# Antibody mutations at the surface of a DUF1805 protein

The target is a bacterial protein containing a DUF1805 domain. The binding site spans helices, loops and part of a sheet, and is rich in charged side chains.

Target sequence: MVLVGINYNYTKESEKMNWNNLSKERIELGLPLLIVKGSKGFLACGYINAETCNKTNEACAIVSGVKTHNDMVNAEIKIVSKKAEELGVKVGMKGQAALELFR

Starting antibody Fv: VH: EVQLVESGGGLVQPGGSLRLSCVASGFTFSNNEMNWVRQAPGKGLEWLSYIGALRGTTYYADSVKGRFTISRDNAKNSMYLQMNSLRAEDTAVYYCVRENYIDDDDDEPEVFDSWGQGTLVTVSS VL: DIVMTQSPLSLPVTPGEPASISCRSSQSVLYRSYNLLDWYLQKPGQSPQLLIYLASNRFSGVPDRFSGSGSGTDFTLKISRVEAEDVGVYYCMQSNGGYTFGQGTRLEIK

Co-folded model of the target and the binder:
Amino acid sequence: MVLVGINYNYTKESEKMNWNNLSKERIELGLPLLIVKGSKGFLACGYINAETCNKTNEACAIVSGVKTHNDMVNAEIKIVSKKAEELGVKVGMKGQAALELFR
Amino acid sequence: EVQLVESGGGLVQPGGSLRLSCVASGFTFSNNEMNWVRQAPGKGLEWLSYIGALRGTTYYADSVKGRFTISRDNAKNSMYLQMNSLRAEDTAVYYCVRENYIDDDDDEPEVFDSWGQGTLVTVSS
Amino acid sequence: DIVMTQSPLSLPVTPGEPASISCRSSQSVLYRSYNLLDWYLQKPGQSPQLLIYLASNRFSGVPDRFSGSGSGTDFTLKISRVEAEDVGVYYCMQSNGGYTFGQGTRLEIK
């Protein structure tokens, strides 16, 4: 018998982004400067240049048109650094999937 | 400006089916949990259904479980309510409702911050 | 299921006077540090609009004559000086176990 009436608070918890081992950073500028940093790399807004990440040998992926960290989770990646590509991060990937690889 | 526009309401006989649509604009639709709420004429508000943003999990009020199906198409900024086996007591205005954080803190509970204008469903012989 | 009970159900008020609406839940709506209790106004011919969230916070654009208070199971919405545009039906809603609205309180100018 399938369980009926699954606790909807439990269901909503499973719909939340898991931020464990990720650091959210926000700096208020003309647009918000947004970064989500994991142990292996980071997801950033358009203020960050992926070529710089290539020079520093860092894994980074860039999304644009974002105003919150939740926007970043659902945004499509526009640019990846070489190190991020080596971790399996690809252009067109959702930010959520990249963060799993950077965690 | 956030807008939610419902459509698809109308007159239907008992036992019939109807599909409601809600088209969203002014925000990134794929980021938000969405809900349907109804109001029978002269009566109060009744929550009906929820759909999650991340995994698309669905939840239903007991009064409609098994008869109604919520769905979404993020590419079209749209949410739907498929209503089957309609009954006279399903006569109501149906509202599309956005659930949202008030600030950028994912730990805070979400609230019903935006409502559409509603679409009327009348179930009558 | 959490039942929400509002009182009064009908509230005639002289313009400029205060108004108070009670909302009581059958179970606590406290989740962690948050009272999951919101207040909505449905003006005549309109859809509901959010007034107060998480028991006591005014939503953007809501006049400061509106205030919410309470915790756990007992909540109050107050209007310090009722104005003509405040006419409508006020609903509380809990979100700690499903979503359940109170019956509504119809505020009218007398």
């Amino acid at each position: 018998m399938v369980l009926v009436g699954i606790n909807y608070n439990y269901t909503k918890e499973s719909e939340k982004m898991n931020w464990n081992n990720l650091s959210k950073e926000r700096i208020e500028l003309g647009l918000p400067l947004l970064i989500v940093k994991g142990s292996k790399g980071f997801l950033a807004c358009g203020y960050i240049n992926a070529e710089t990440c290539n020079k520093t040998n860092e894994a980074c992926a860039i999304v644009s048109g974002v105003k919150t960290h939740n926007d970043m989770v659902n945004a499509e990646i526009k640019i990846v650094s070489k190190k991020a590509e080596e971790l399996g991060v690809k252009v067109g990937m959702k930010g959520q999937a990249a963060l799993e690889l950077f965690r | 400006e956030v807008q939610l526009v419902e459509s698809g309401g109308g007159l239907v006989q008992p036992g019939g089916s109807l599909r409601l649509s809600c088209v969203a604009s002014g925000f990134t639709f794929s980021n938000n949990e969405m809900n349907w709420v109804r109001q029978a004429p002269g009566k109060g508000l009744e929550w009906l259904s929820y759909i999650g943003a991340l995994r698309g999990t669905t939840y239903y009020a007991d009064s409609v479980k098994g008869r109604f199906t919520i769905s979404r198409d993020n590419a079209k900024n749209s949410m739907y309510l498929q209503m089957n086996s309609l009954r006279a007591e399903d006569t109501a205005v149906y509202y599309c409702v956005r659930e949202n954080y008030i600030d950028d803190d994912d730990d805070e509970p979400e609230v019903f911050d935006s409502w559409g204008q509603g679409t009327l469903v009348t179930v009558s012989s | 299921d959490i039942v929400m009970t509002q009182s009064p159900l009908s509230l005639p008020v002289t313009p400029g006077e205060p108004a108070s609406i009670s909302c009581r839940s059958s179970q606590s709506v406290l989740y962690r540090s948050y009272n999951l209790l919101d207040w909505y106004l449905q003006k005549p011919g309109q859809s509901p609009q959010l007034l107060i969230y998480l028991a006591s916070n005014r939503f953007s654009g809501v006049p400061d004559r509106f205030s919410g208070s309470g915790s756990g199971t007992d909540f109050t919405l107050k209007i310090s000086r009722v104005e003509a545009e405040d006419v409508g039906v006020y609903y509380c809603m809990q979100s700690n176990g499903g979503y359940t609205f109170g019956q509504g309180t119809r505020l009218e100018i007398k």

Numbering is sequential along each chain. All structures here are computed, so every effect on binding is a prediction rather than a measurement.

At the start, heavy-chain E33 and E99 form salt bridges with target K12, while the CDR-H2 backbone hydrogen-bonds to target E15. Further acidic residues in CDR-H3 pair with target K16, K24 and R26. Each step mutates the parent sequence, the best design so far.

## Step 1: Heavy-chain Y50H, R55S and E99M

Together, these mutations are predicted to bind far worse. In the parent, heavy-chain Y50 and E99 engage target K12, and heavy-chain R55 hydrogen-bonds to the backbone of target S14. Methionine cannot keep the salt bridge, a plausible cost, but the variant has no reliable pose to inspect.

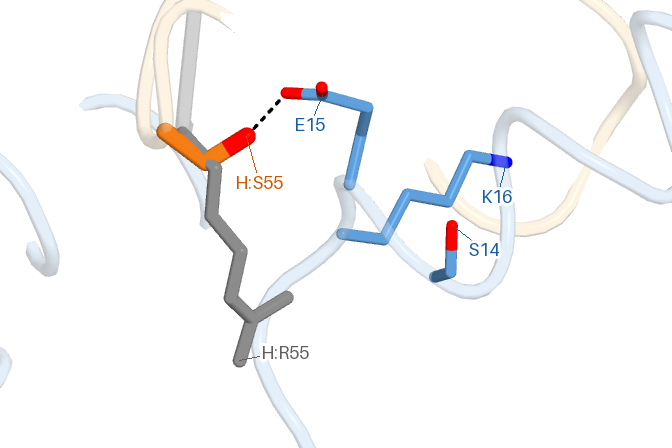
Heavy-chain R55S is shown with the old side chain gray, the new one orange, and target S14, E15 and K16 blue. The close-ups each come from a single predicted structure, whose polar contacts are dashed; the text counts only contacts that most of the models share.

## Step 2: Heavy-chain G52S and Y101D, light-chain G98R

This variant ranks far worse. The original residues only graze the target: heavy-chain G52 at target E15, heavy-chain Y101 at target K16 and N70, and light-chain G98 at target Y8. The new placement is uncertain, and these faint contacts do not explain the loss.

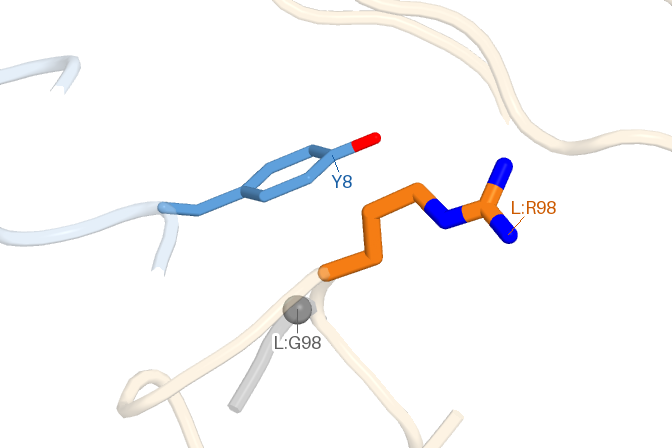
Light-chain G98R is shown with target Y8.

## Step 3: Heavy-chain E33D, L54F and Y101D

The result is a poorer predicted binder, with no dependable pose. Shortening heavy-chain E33 may strain its salt bridge to target K12, and phenylalanine may fit poorly where heavy-chain L54 rests against target E15 and Q96. The starting design remains the parent sequence.

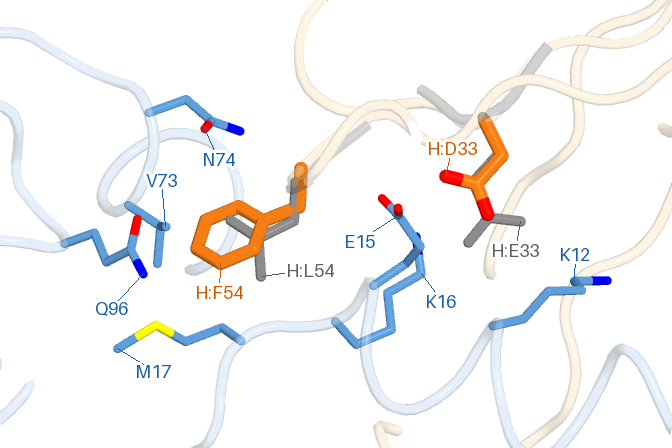
Heavy-chain L54F and E33D appear among target residues including K12, E15 and Q96.

## Step 4: Heavy-chain Y50F and Y59K, light-chain N96L

This combination is predicted to bind better and becomes the parent sequence. Light-chain L96 trades a backbone hydrogen bond with target N9 for packing against target Y10 and backbone bonds to target T11. Heavy-chain F50 keeps contact with target K12 and adds E15, while heavy-chain K59 gives up packing on target Y8.

Elsewhere, light-chain R32 and Y99 lose polar contacts with target E13 and K12, respectively. Leucine against an aromatic ring may help compensate, but no mutation can be credited alone.

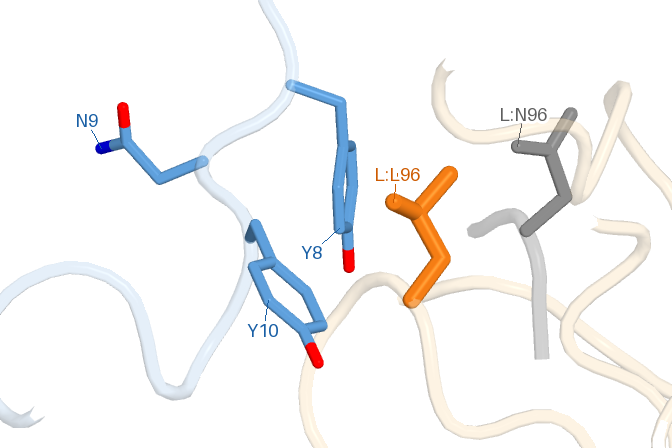
Light-chain N96L is shown beside target Y8, N9 and Y10.

## Step 5: Heavy-chain G52Y and Y101Q, light-chain Q27L

These mutations rank far worse, and the complex cannot be modeled with confidence. Heavy-chain G52 lies near target E15, where a side chain may lack room, and heavy-chain Y101Q removes a ring that rests on target N70. Light-chain Q27 has no stable contact to lose.

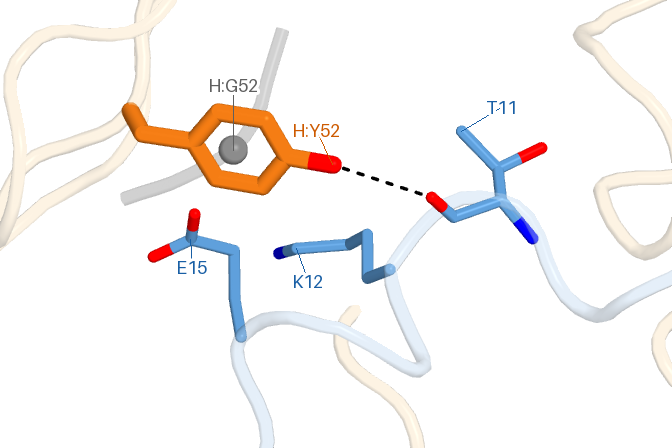
Heavy-chain G52Y is shown with target T11, K12 and E15.

## Step 6: Heavy-chain T57R, D106P and E110D

This set makes a far poorer predicted binder. Heavy-chain R57 loses threonine's side-chain hydrogen bond to target E15, and heavy-chain D110 pairs with target K16 instead of K12. Heavy-chain position 106 makes only glancing contact before and after. The whole pose shifts, making the cause hard to assign.

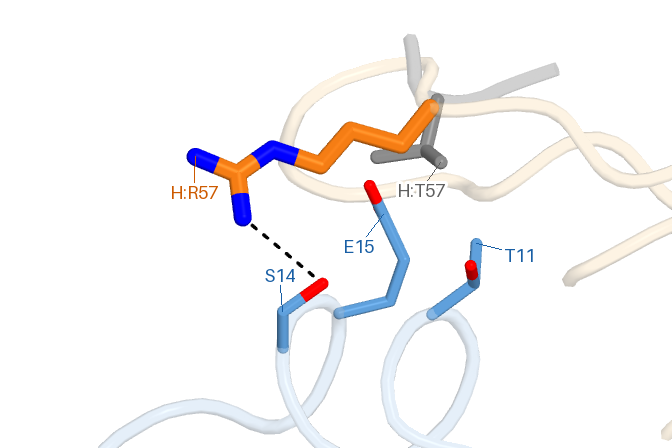
Heavy-chain T57R appears beside target T11, S14 and E15.

## Step 7: Heavy-chain N31F

This single mutation is predicted to bind far better and is carried forward. In CDR-H1, asparagine hydrogen-bonds to target D71. Phenylalanine gives up that bond but lies against target V66, D71, N74 and A75. Heavy-chain D104 also gains contact with target H69.

A broad nonpolar ring probably buries more of this patch than a small amide can. Even polar residues offer carbon atoms to pack against.

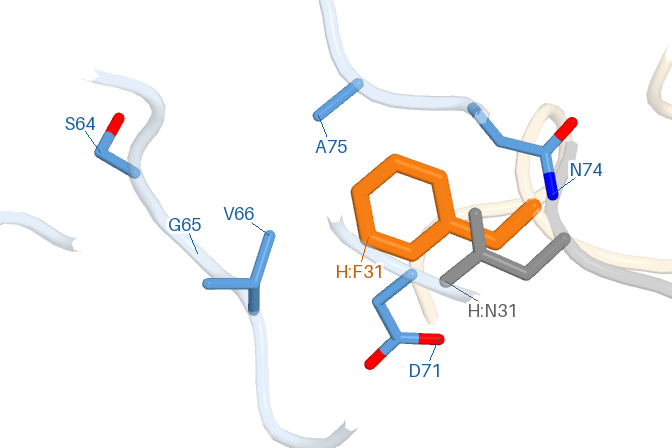
Heavy-chain N31F is shown among target residues including V66, D71, N74 and A75.

## Step 8: Heavy-chain F29L and D106P, light-chain Y31F

The variant ranks better and becomes the parent sequence. Heavy-chain D106 hydrogen-bonds to target W19 and pairs with target K24, whereas proline packs against both. Light-chain F31 loses tyrosine's contact with target Y10 and its bond to target E13.

Heavy-chain position 29 has no lasting target contact, yet the nearby CDR-H1 backbone gains hydrogen bonds to target K67, N70 and N74, suggesting that the loop resettles. Heavy-chain D106P was also in the losing set of step 6, so its own contribution is unresolved.

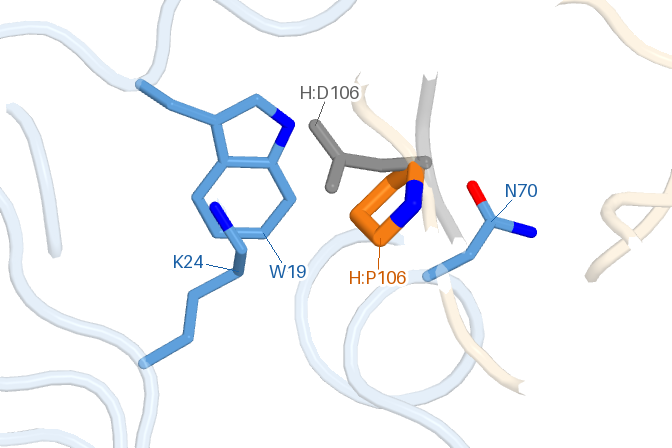
Heavy-chain D106P is shown with target W19, K24 and N70.

## Step 9: Light-chain Q27N

Predicted binding is about the same, so the parent stays. Glutamine only brushes target N7, while asparagine hydrogen-bonds to the backbone of target I6 and rests on target Y8. Heavy-chain Y101 meanwhile loses a bond to target K16. New contacts need not bring a net gain.

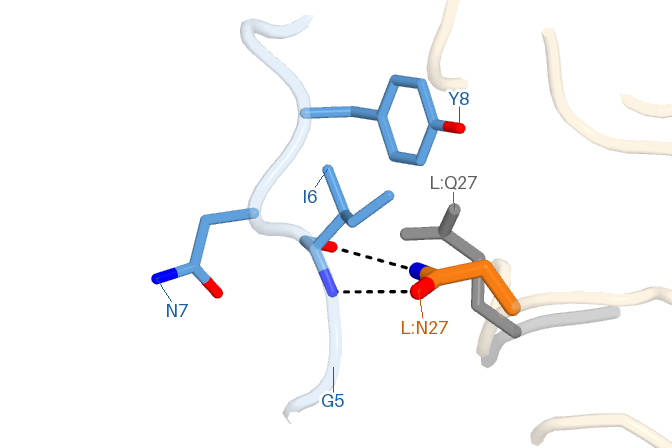
Light-chain Q27N appears with target G5, I6, N7 and Y8.

## Step 10: Heavy-chain G52K, T57N and E99Q

This trio is predicted to bind far worse, and its pose is unreliable. Neutralizing heavy-chain E99 removes a charge partner for target K12. The other mutations alter CDR-H2 beside target E15, where lysine may crowd the space glycine leaves open.

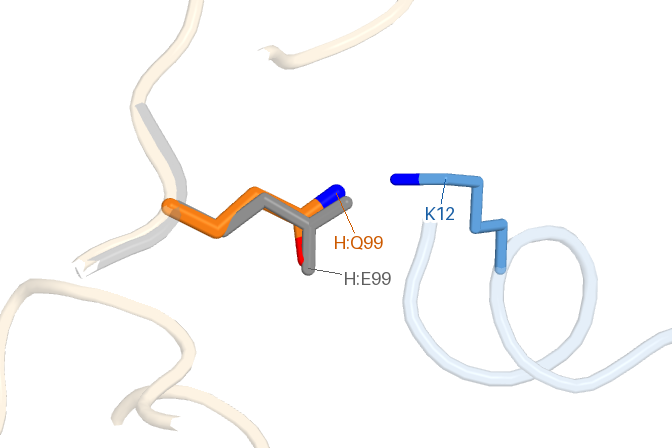
Heavy-chain E99Q is shown near target K12, with the variant laid onto the parent's pose.

## Step 11: Heavy-chain T57A

Alanine ranks about level with the parent and is not kept. The side-chain hydrogen bond to target E15 disappears, while the backbone bond and packing persist. The threonine hydroxyl therefore seems dispensable.

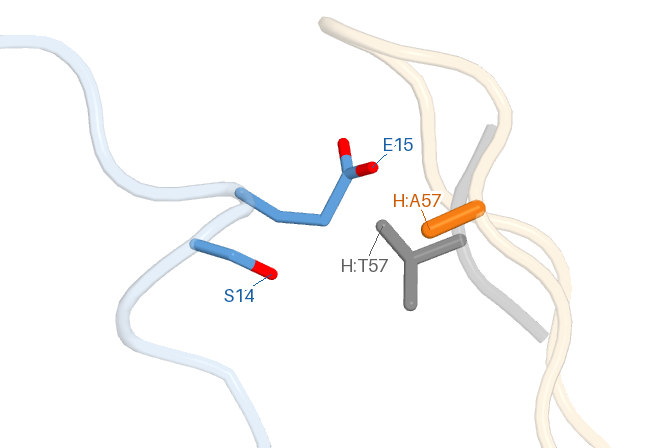
Heavy-chain T57A is shown beside target S14 and E15.

## Step 12: Heavy-chain F50M and A53T, light-chain Y99Q

These mutations give a poorer predicted binder. Heavy-chain M50 loses the ring's packing against target T11 and E15, and the CDR-H2 backbone loses hydrogen bonds to target N74 and K94. Light-chain position 99 still only skims target K12, so a disturbed CDR-H2 is the likelier cause.

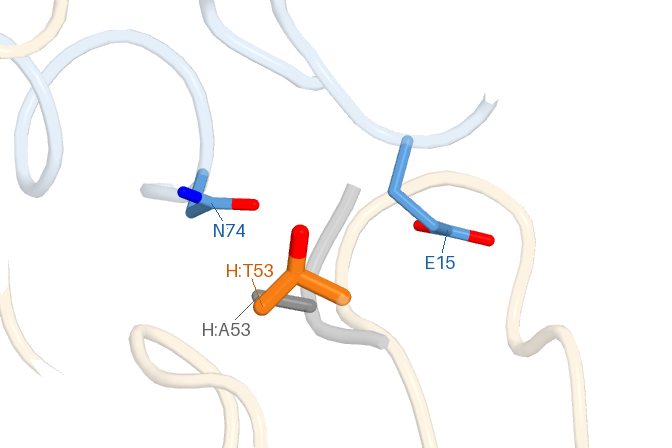
Heavy-chain A53T is shown with target E15 and N74.

## Step 13: Heavy-chain D104E

The longer acid is predicted to bind worse. Glutamate retains the salt bridge to target R26 and contact with target T68, but loses aspartate's packing and hydrogen bonds at target H69. With charge unchanged, side-chain length appears to decide the fit.

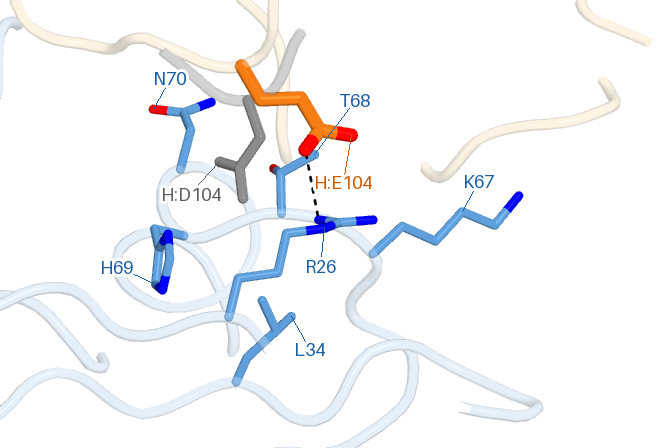
Heavy-chain D104E appears among target residues including R26, T68 and H69.

## Step 14: Heavy-chain E33L and L54N, light-chain G98L

This combination ranks far worse. Heavy-chain L33 removes a like charge near target E15 but sacrifices the salt bridge to target K12. Heavy-chain N54 bonds to target S14 and E15 while losing leucine's packing on target M17 and Q96. Light-chain L98 gains contact with target Y8. The pose shifts and CDR-H1 loses contacts too, so the damage may be widely spread.

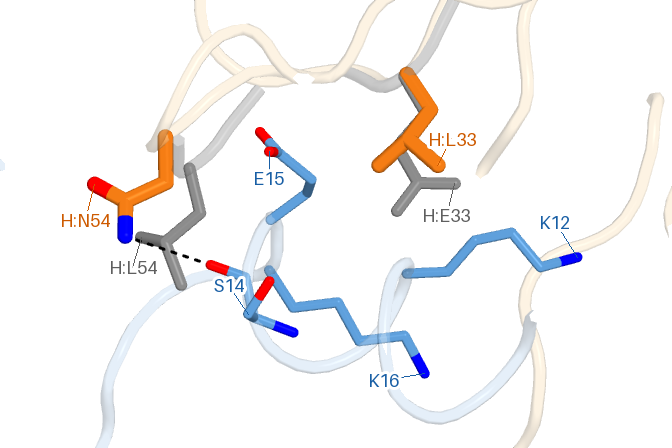
Heavy-chain L54N and E33L are shown with target K12, S14, E15 and K16, with the parent laid onto the new pose.

## Step 15: Heavy-chain F31S and R55N, light-chain Y99W

The variant is a far poorer predicted binder. Heavy-chain S31 still meets target D71 but no longer covers target N74 and A75. Heavy-chain N55 preserves arginine's hydrogen bonds, and light-chain W99 adds packing against target K12. Losing the phenylalanine ring is a likely cause, though it is not isolated here.

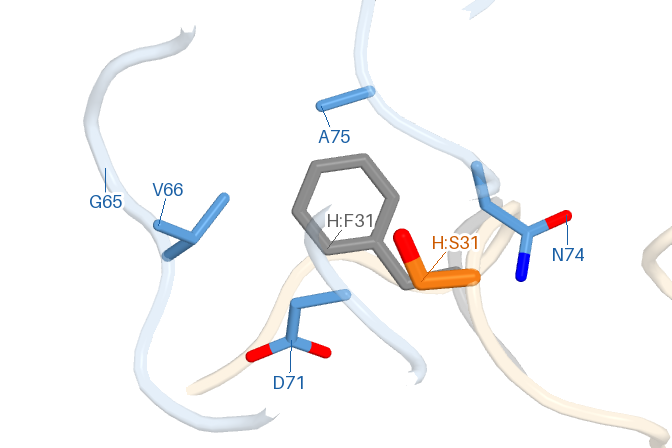
Heavy-chain F31S is shown with target G65, V66, D71, N74 and A75.

## Step 16: Light-chain Q27S

The ranking is essentially unchanged, and the parent is retained. Serine loses glutamine's faint contact with target N7. Together with step 9, this suggests that the position contributes little.

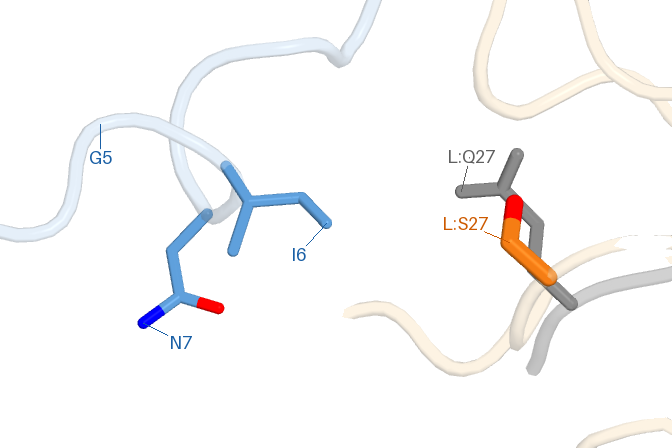
Light-chain Q27S appears with target G5, I6 and N7.

## Step 17: Heavy-chain F31V

Valine is predicted to bind worse. It still packs against target D71, N74 and A75, but CDR-H1 loses backbone hydrogen bonds to target K67 and N70, as does heavy-chain L54 to target N74 and K94. Nonpolar character alone seems insufficient, and the larger ring may help seat both loops.

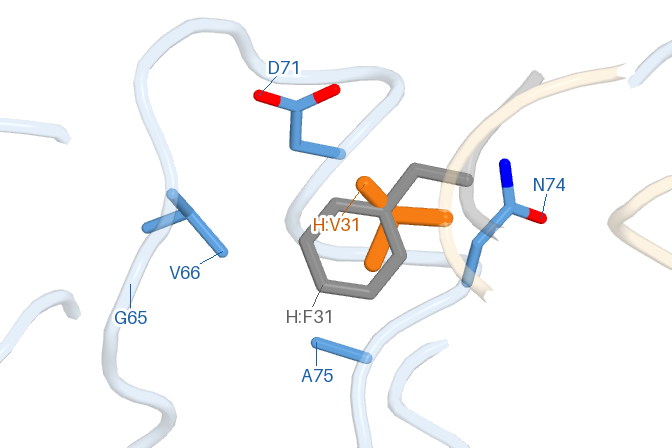
Heavy-chain F31V is shown with target G65, V66, D71, N74 and A75.

## The final design

The best design comes from step 8 and is predicted to bind far better than the start, with a confidently modeled interface. It carries heavy-chain F29L, N31F, Y50F, Y59K and D106P, plus light-chain Y31F and N96L.

Final sequence: VH: EVQLVESGGGLVQPGGSLRLSCVASGFTLSFNEMNWVRQAPGKGLEWLSFIGALRGTTKYADSVKGRFTISRDNAKNSMYLQMNSLRAEDTAVYYCVRENYIDDDPDEPEVFDSWGQGTLVTVSS VL: DIVMTQSPLSLPVTPGEPASISCRSSQSVLFRSYNLLDWYLQKPGQSPQLLIYLASNRFSGVPDRFSGSGSGTDFTLKISRVEAEDVGVYYCMQSLGGYTFGQGTRLEIK

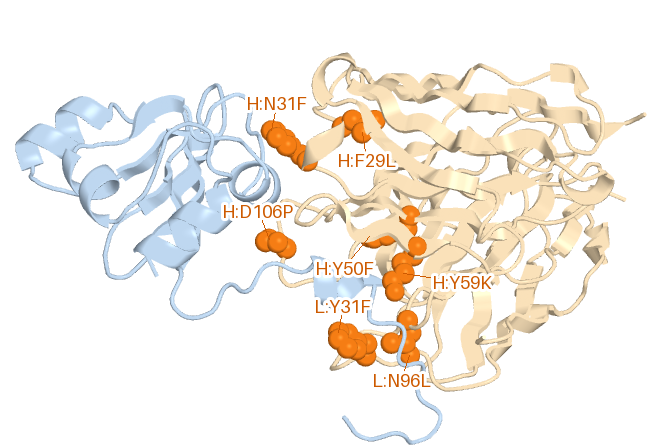
The final complex shows the target in pale blue and the binder in pale orange, with side chains that differ from the start as orange spheres.

## What this target wants from a binder

The predictions favor an interface carried by the heavy chain. The clearest preferences are phenylalanine at heavy-chain position 31, covering target D71, N74 and A75, and aspartate at heavy-chain position 104, engaging target R26 and H69.

Combined mutations give less direct support for acids at heavy-chain positions 33, 99 and 110 around target K12, and for a CDR-H2 backbone that cradles target E15. In that loop, the predictions favor an aromatic residue at heavy-chain position 50, glycine at 52 and leucine at 54. Heavy-chain P106 is accommodated against target W19 and K24. Heavy-chain position 57 tolerates alanine, and light-chain position 27 tolerates smaller polar residues.

The predictions argue against shrinking heavy-chain F31 or lengthening heavy-chain D104. More tentatively, they discourage replacing heavy-chain G52 or Y101, or removing the charges that pair with target K12.